Designing a helical minibinder against a pyridoxamine 5'-phosphate oxidase family protein

How can a small protein hold a surface that is partly greasy and partly charged? The target here, a pyridoxamine 5'-phosphate oxidase family protein from Zhenpiania hominis, poses that problem: oily side chains sit close to lysines, arginines and polar groups, so a binder must bury some of its surface while answering charge elsewhere. The structures and binding outcomes below all come from a structure prediction model; none has been measured.

Target sequence: MDEIMEFLKECKTSFVATCGGDQPYVRPQGFSMIYNGSLCFCTADEKATSKELKANPNVEISAANGTKFIRIRGKAEFQGQDAAEKALEMMPQLAQMVRPGKFEIFAVKGGTAVIADLTTGESKTIAL

Starting binder, 82 residues: GLKETLFLYIIIFMEDVLDHPDATPEYQAEMFSIFLKGLKMMDENPSKEEVKELANELLRFMRSSPVDSELLEEAVEEVINS

Predicted structure:
């Protein structure tokens, strides 16, 4: 978990892939946290990302820095208000995301994170 | 910090641009240009003036936007006036 968080911070931005029926969507994301042992990301209930994940929880997050990249694959599990409150304590600026709507946190569970380096060919797989 | 706050607002607005049906490819390309400037800002140690210059660029871009962003505009104005 800590290695995943360190790499995501290094990348500055990650990209969240979702399914809208048969259509893939990919959008930027700037916040992540470990909460109750799970890797978590944020959205808001009126955003297309939230609606898509609630209809189909299959999700992948990707990010790159130089020749290194990460793929985080699993299923989105929306968390309760306690997780949302924790995220807003960590970064109050996230409140700007919720208009219109309600701030939300989802965990990525039941999958893997792969950190890889294209130049060395090395990779590491971490269970989520 | 001030640069981290601005970069978060850039990311939030970029998501809204990408999902807006009236955002033309040209408008999206301008948003990506601002995002790339934000990435560069995050890798550097910019002055407050440099951060505010990018915040002003973002605000002008938002105001020409098909995206309804009034509350995020107010937040970006706070960065400019900080």
């Amino acid at each position: 978990m800590d290695e995943i968080m360190e790499f995501l911070k290094e990348c500055k931005t990650s990209f969240v892939a979702t399914c809208g029926g048969d259509q893939p969507y990919v959008r930027p994301q700037g916040f992540s946290m470990i909460y109750n042992g799970s890797l978590c990301f944020c959205t808001a209930d009126e955003k297309a990302t939230s609606k898509e994940l609630k209809a189909n929880p299959n999700v992948e997050i990707s990010a790159a820095n130089g020749t290194k990249f990460i793929r985080i694959r699993g299923k989105a599990e929306f968390q309760g208000q306690d997780a949302a409150e924790k995220a807003l304590e960590m970064m109050p600026q996230l409140a700007q995301m919720v208009r219109p709507g309600k701030f939300e946190i989802f965990a990525v569970k039941g999958g893997t994170a792969v950190i890889a380096d294209l130049t060395t060919g090395e990779s590491k797989t971490i269970a989520l | 910090g001030l640069k981290e706050t601005l970069f978060l607002y850039i990311i939030i607005f970029m998501e809204d641009v990408l999902d807006h049906p009236d955002a033309t490819p040209e408008y999206q390309a301008e948003m990506f240009s601002i995002f790339l400037k934000g990435l560069k800002m995050m890798d550097e140690n910019p002055s407050k003036e440099e951060v505010k210059e990018l915040a002003n660029e973002l605000l002008r871009f938002m105001r020409s936007s098909p995206v309804d962003s009034e509350l995020l505009e107010e937040a970006v104005e706070e960065v400019i006036n900080s």

The site includes target Phe15, Pro28, Met91, Leu94 and Met97, which are hydrophobic, Lys12, Arg27, Lys47 and Arg99, which are positive, and Gln93 and Gln96, which are polar. The binder covers it mainly with helix 1, helped by helices 2 and 4. Each trial alters the reference, meaning the best design so far, which at first is the starting binder.

Trial 1. What do Met14 to Glu on helix 1 and Leu39 to Phe on helix 2 do together?
Result: Predicted affinity falls sharply, and the reference stays as it is. Both Met14 and Glu14 lie against target Pro28, while residue 39 only grazes Cys11, Lys12 and Thr13 before and after. A charged side chain probably suits a proline surface less well than an oily one, but the pair is not separated here.

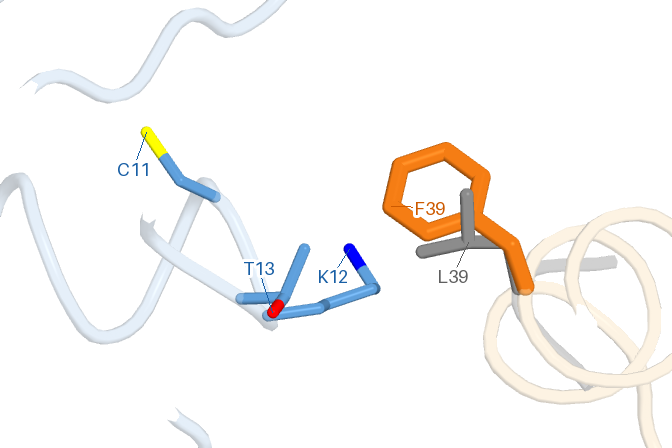
Close-up of the binder's Leu39 to Phe near target Cys11, Lys12 and Thr13, with the old side chain gray, the new one orange and the target blue. Throughout, dashed lines are the polar contacts of just the one model drawn; the text counts only contacts that most of the models share.

Trial 2. How does the reference respond to Leu8 to Trp and Ile12 to Thr, both on helix 1?
Result: The pair is predicted to be harmless but no gain, so the reference is kept. Leu8 touches target Met91, Gln93 and Leu94; Trp8 gives up Gln93 and reaches Gly30, Phe31 and Met97. Thr12 still rests on Met97, as Ile12 does. The wider contact of Trp8 may be offset by the less oily Thr12, though the trial cannot show this.

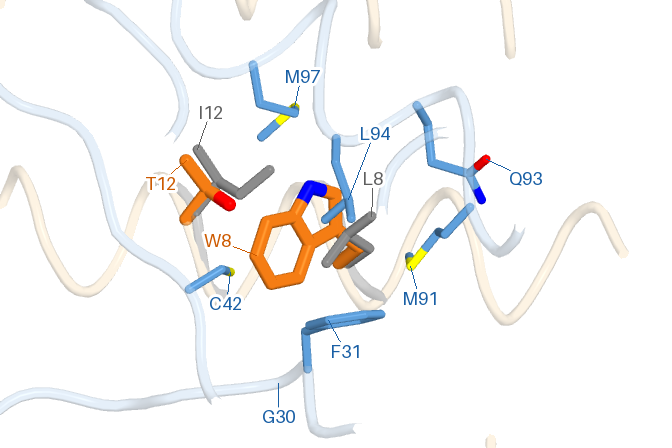
Close-up of the binder's Leu8 to Trp and Ile12 to Thr near target Gly30, Phe31, Cys42, Met91, Gln93, Leu94 and Met97.

Trial 3. What follows from Leu8 to Met on helix 1 with Leu39 to Phe on helix 2?
Result: This pair outperforms the reference in silico, and both mutations are carried forward. Met8 keeps target Met91, Gln93 and Leu94 and adds Gly30. Phe39 now settles against Lys12, and the backbone of the binder's Asp68 gains a hydrogen bond to Arg99. Extra nonpolar contact is a likely contributor, but credit cannot be divided between the two.

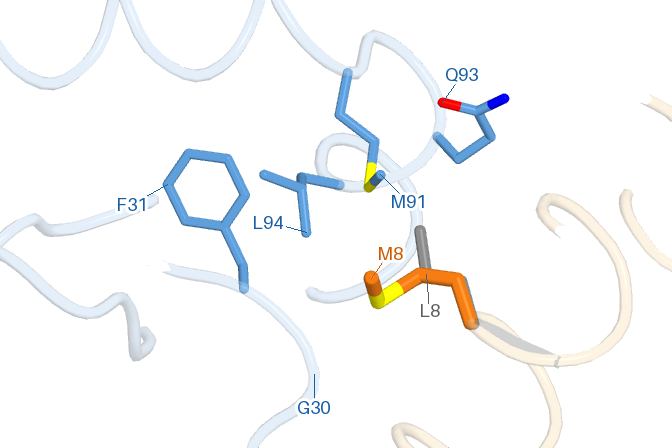
Close-up of the binder's Leu8 to Met near target Gly30, Phe31, Met91, Gln93 and Leu94.

Trial 4. Does Thr5 to Ser, near the start of helix 1, change the outcome?
Result: It is predicted to be tolerated, with affinity about level; the reference does not change. Ser5 keeps both the hydrogen bond to target Gln93 and the contact with it, which probably explains the small effect. The Asp68 backbone bond to Arg99 disappears without visible cost.

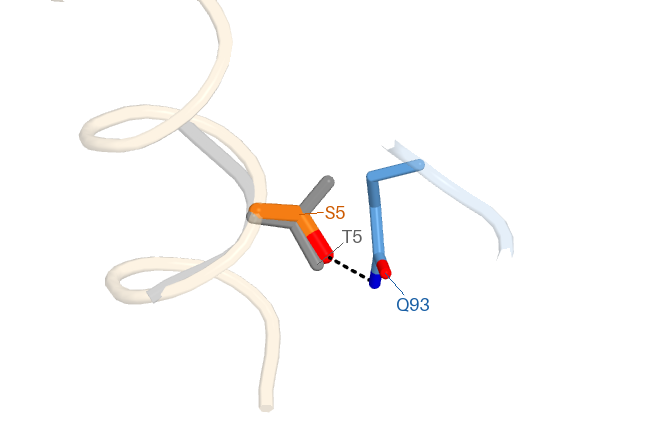
Close-up of the binder's Thr5 to Ser beside target Gln93.

Trial 5. What is the effect of Phe7 to Trp on helix 1 and Glu70 to Val on helix 4?
Result: The calculation neither favors nor disfavors this pair, and the reference stands. Phe7 lies on target Lys12; Trp7 instead touches Thr13 and hydrogen-bonds to the backbone of Lys12. Glu70 only brushes Arg99, and Val70 has no lasting contact. One aromatic seems able to stand in for another at position 7.

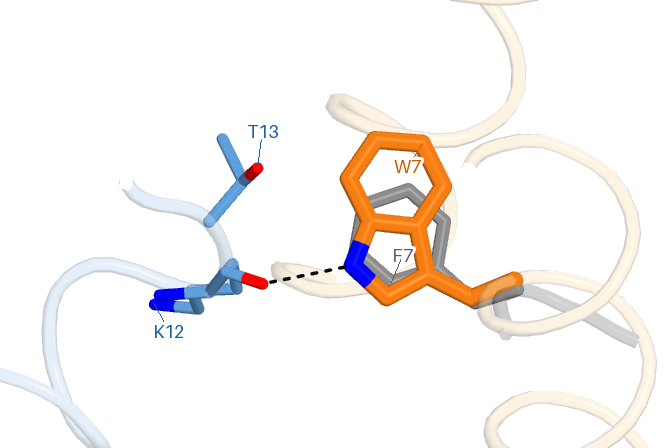
Close-up of the binder's Phe7 to Trp near target Lys12 and Thr13.

Trial 6. How do Met14 to Trp on helix 1 and Leu71 to Ile on helix 4 fare?
Result: The pair is favored by the calculation, and both mutations enter the reference. Met14 touches target Pro28, whereas Trp14 covers Pro28 and Phe15 together. Leu71 skims Gln96, Val98 and Arg99, while Ile71 rests firmly on Arg99. The large aromatic surface of Trp14 may help beside Phe15, but Ile71 could share the credit.

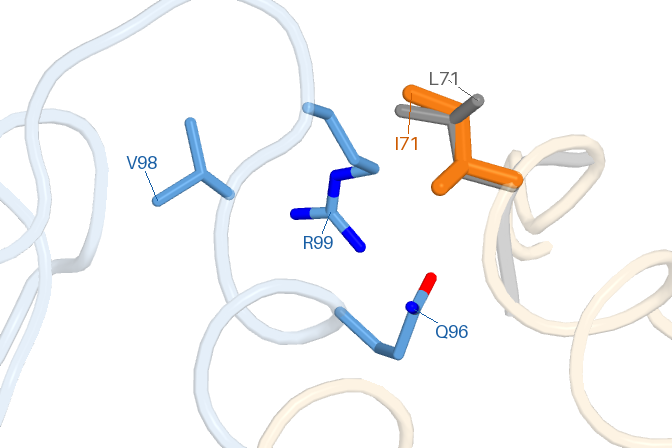
Close-up of the binder's Leu71 to Ile near target Gln96, Val98 and Arg99.

Trial 7. What happens with Leu18 to Ile on helix 1 and Met42 to Val on helix 2?
Result: Predicted affinity falls, so the reference is retained. The contacts do not explain why: Ile18 keeps target Pro28 and adds Arg27, Val42 still touches Lys12 as Met42 does, and the backbone of Phe39 even gains a hydrogen bond to Lys12.

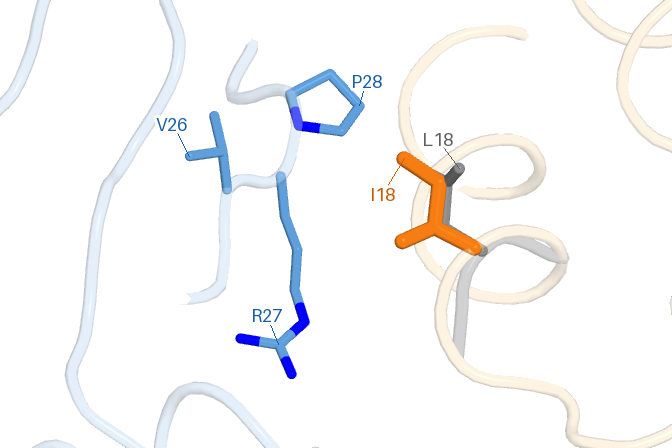
Close-up of the binder's Leu18 to Ile near target Val26, Arg27 and Pro28.

Trial 8. What does Pro46 to Val do, in a loop of the binder?
Result: It is predicted to be highly damaging, and the reference is unchanged. Pro46 has no lasting contact with the target, and with Val46 the model no longer places the binder reliably. Since proline is unusually rigid, the loss may concern the binder's own shape rather than the interface.

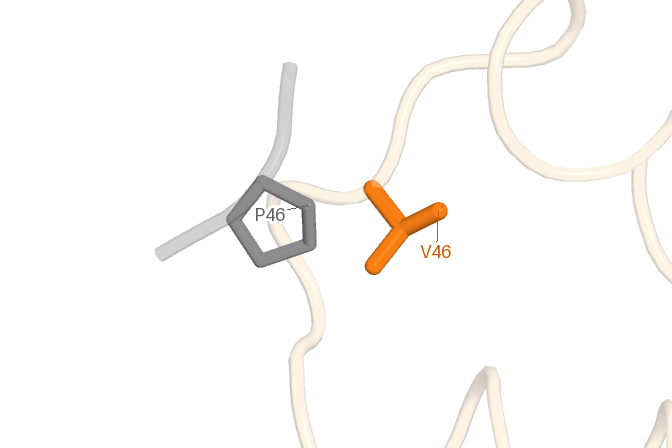
Close-up of the binder's Pro46 to Val, with the variant laid onto the earlier design's pose and no target residue close enough to be drawn.

Trial 9. How does helix 1 take Glu15 to Asn together with Leu18 to Thr?
Result: The pair underperforms badly in silico; the reference holds. Glu15 touches target Arg27, Pro28 and Lys47 and hydrogen-bonds to Thr49, but Asn15 keeps only a hydrogen bond to the backbone of Pro28. Leu18 rests on Pro28, which Thr18 just grazes. Lost negative charge and lost oily surface are both plausible causes.

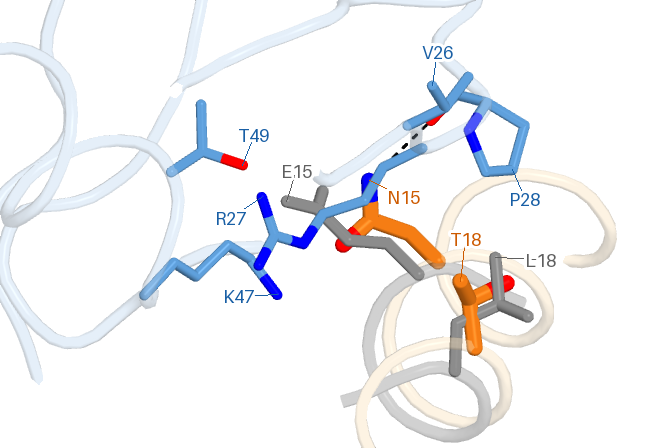
Close-up of the binder's Glu15 to Asn and Leu18 to Thr near target Val26, Arg27, Pro28, Lys47 and Thr49.

Trial 10. What does Glu15 to Trp do on its own?
Result: It is strongly disfavored by the calculation, and the reference remains. Trp15 still touches target Arg27 and now meets Thr43, Thr49 and Met97, but contact with Pro28 and Lys47 and the hydrogen bond to Thr49 are gone. More bulk apparently does not replace a negative charge among positive neighbors.

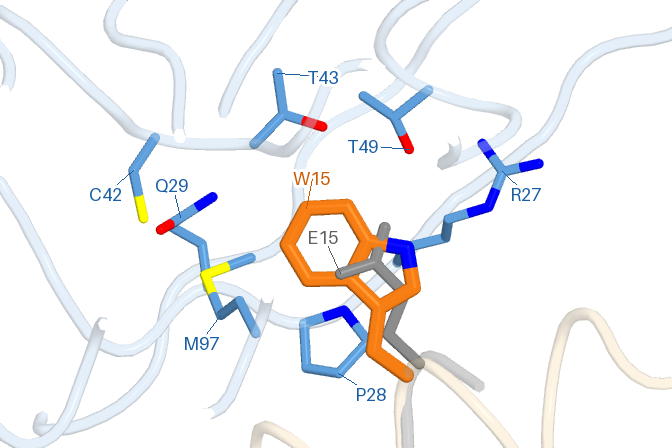
Close-up of the binder's Glu15 to Trp near target Arg27, Pro28, Gln29, Cys42, Thr43, Thr49 and Met97.

Trial 11. What comes of Glu15 to Lys on helix 1 with Asp43 to Leu on helix 2?
Result: Predicted affinity drops steeply, leaving the reference in place. In the reference, Glu15 sits by target Arg27 and Lys47, and Asp43 forms a salt bridge with Lys12. With both acids removed, the model finds no dependable placement. Lys15 would probably be repelled by the positive residues nearby, though the trial does not isolate it.

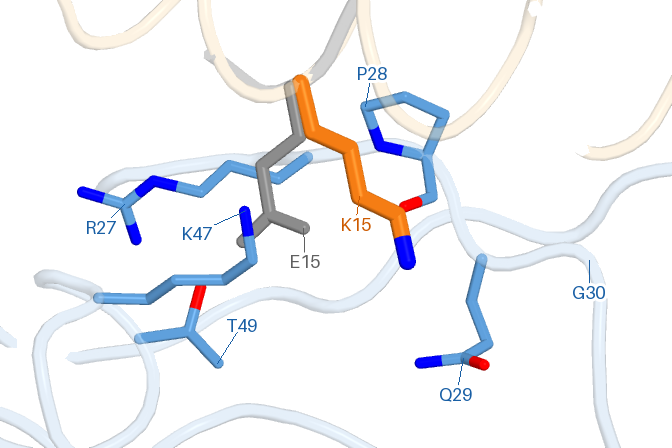
Close-up of the binder's Glu15 to Lys, with the variant laid onto the earlier design's pose, near target Arg27, Pro28, Gln29, Gly30, Lys47 and Thr49.

Trial 12. How do Thr5 to Asn and Tyr9 to Thr, both on helix 1, perform together?
Result: They are predicted to be tolerated, without improvement, and the reference continues. Asn5 preserves the hydrogen bond to target Gln93. Tyr9 covers Gln93 and Gln96, while the smaller Thr9 only skims Met97. Met8 picks up Phe31 and Met97, which may compensate.

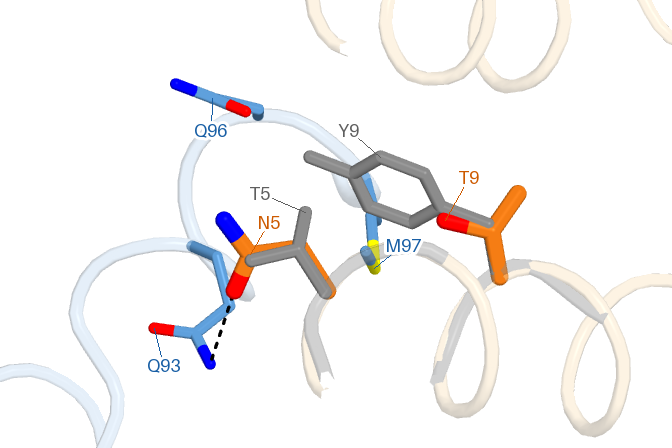
Close-up of the binder's Thr5 to Asn and Tyr9 to Thr near target Gln93, Gln96 and Met97.

Trial 13. What is the result of Met8 to Ala and Asp19 to Asn on helix 1?
Result: The pair is predicted to be severely harmful, so the reference persists. Met8 spans target Gly30, Met91 and Leu94; the short Ala8 touches only Gln93. Asn19 keeps a hydrogen bond to Arg27 but loses the salt bridge. Either the lost bulk or the lost charge could be responsible.

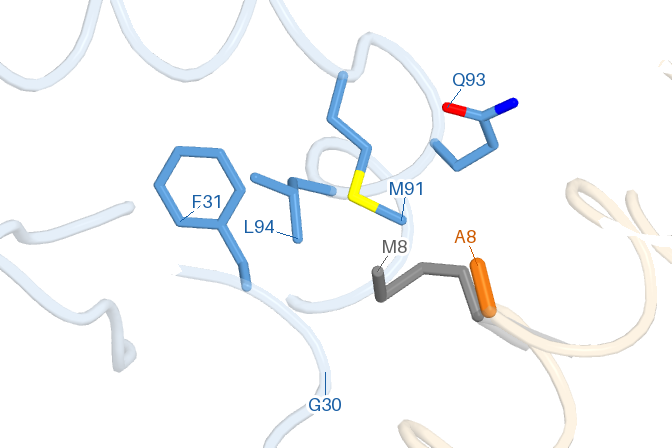
Close-up of the binder's Met8 to Ala near target Gly30, Phe31, Met91, Gln93 and Leu94.

Trial 14. Do Tyr9 to Trp on helix 1 and Phe39 to Tyr on helix 2 alter the prediction?
Result: Predicted affinity barely moves, and the reference is not replaced. Trp9 keeps target Gln93 and trades Gln96 for Leu94 and Met97; Tyr39 stays on Lys12, like Phe39. Aromatic side chains seem interchangeable here, at least as a pair.

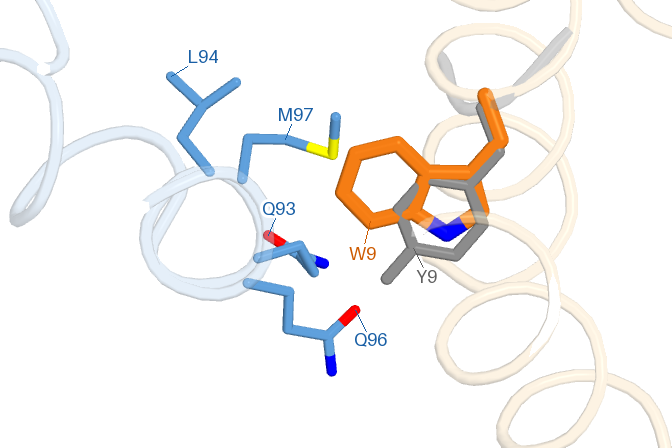
Close-up of the binder's Tyr9 to Trp near target Gln93, Leu94, Gln96 and Met97.

Trial 15. What does Tyr9 to Ile do by itself?
Result: It is predicted to be advantageous, and Ile9 joins the reference. Tyr9 lies on target Gln93 and Gln96, whereas Ile9 turns to Met97. Met8 and Ile71 also gain contact with Met97, and Met8 reaches Phe31. A compact oily side chain probably suits this hydrophobic spot.

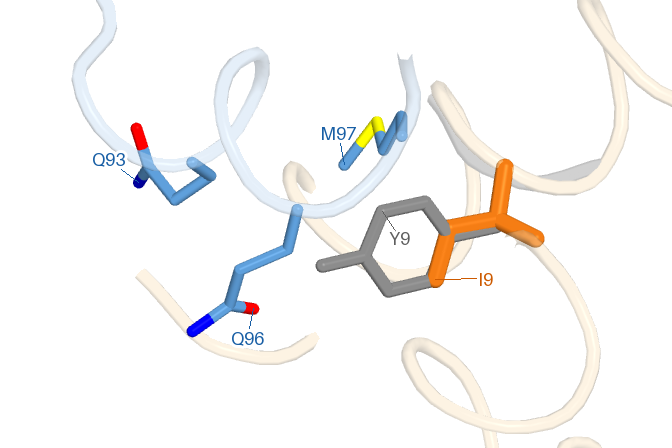
Close-up of the binder's Tyr9 to Ile near target Gln93, Gln96 and Met97.

Trial 16. What changes when Glu15 to Leu is the only mutation?
Result: The calculation rates it far below the reference, which is kept. Leu15 still touches target Arg27 and Pro28, but the salt bridge with Lys47 and the hydrogen bond to Thr49 vanish. Losing those polar links is the likely reason.

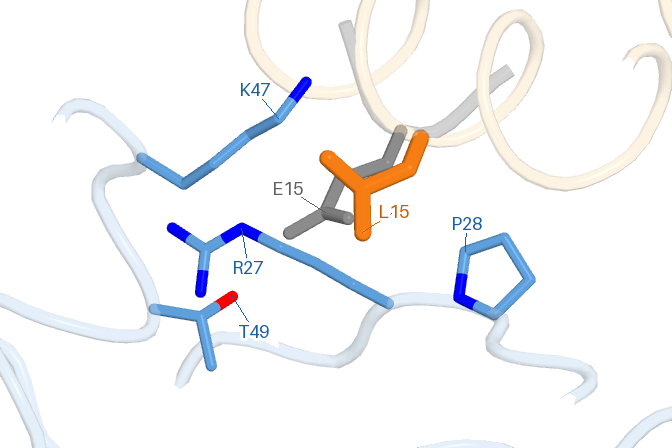
Close-up of the binder's Glu15 to Leu near target Arg27, Pro28, Lys47 and Thr49.

Trial 17. How do Phe7 to Leu and Leu18 to Met, both on helix 1, behave?
Result: Together they are predicted to be very damaging, and the reference stays put. Phe7 lies on target Lys12, which Leu7 hardly meets; Leu18 rests on Pro28, and Met18 has no lasting contact. Reduced nonpolar contact at both places fits the fall, without showing which matters more.

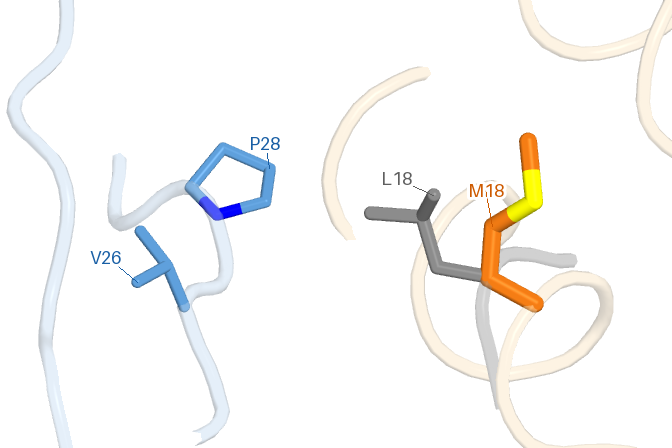
Close-up of the binder's Leu18 to Met near target Val26 and Pro28.

Trial 18. What do Thr5 to Ile and Glu15 to Asp do on helix 1?
Result: Predicted affinity falls heavily, and the reference is left as it was. Ile5 still touches target Gln93 but cannot keep the side-chain hydrogen bond. Asp15 holds the salt bridge with Lys47 yet loses the hydrogen bond to Thr49, perhaps because its side chain is shorter. The two effects cannot be separated.

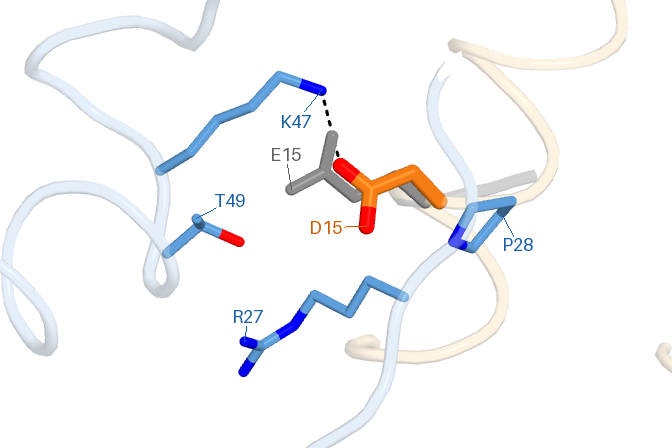
Close-up of the binder's Glu15 to Asp near target Arg27, Pro28, Lys47 and Thr49.

The best design overall carries Met8, Ile9, Trp14, Phe39 and Ile71, and is predicted to bind far better than the starting binder: GLKETLFMIIIIFWEDVLDHPDATPEYQAEMFSIFLKGFKMMDENPSKEEVKELANELLRFMRSSPVDSEILEEAVEEVINS

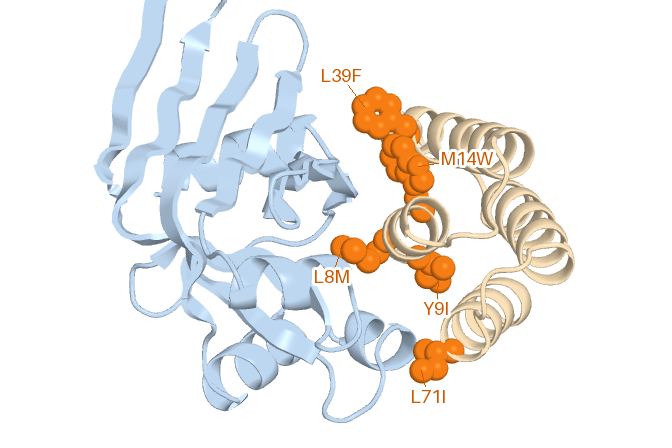
The whole final complex, with the target pale blue, the binder pale orange and the side chains that differ from the start shown as orange spheres.

What does this target want from a binder? The predictions favor a helix 1 that alternates oily contact with well-placed acid. Position 15 is the clearest case: Glu answers target Lys47 and Thr49, and every replacement tried falls far behind, with Trp and Leu doing so alone. Keeping Asp at 19 and 43, opposite Arg27 and Lys12, looks prudent, though both were changed only alongside other mutations.

Around Met91, Leu94 and Met97, the predictions favor a long, flexible Met at 8 and a compact Ile at 9; Ala at 8 looks risky. Near Phe15 and Pro28, Trp at 14 looks better than Glu, and Leu at 18 is the safest choice seen, although these comparisons all involve paired mutations. An aromatic at 7 and at 39 suits the surface by Lys12. Position 5 accepts Thr, Ser or Asn, all of which keep the hydrogen bond to Gln93. Ile71 comes with the best design, but its own share is unknown. Finally, avoid disturbing Pro46: it touches nothing on the target, yet replacing it alone is predicted to cost a great deal.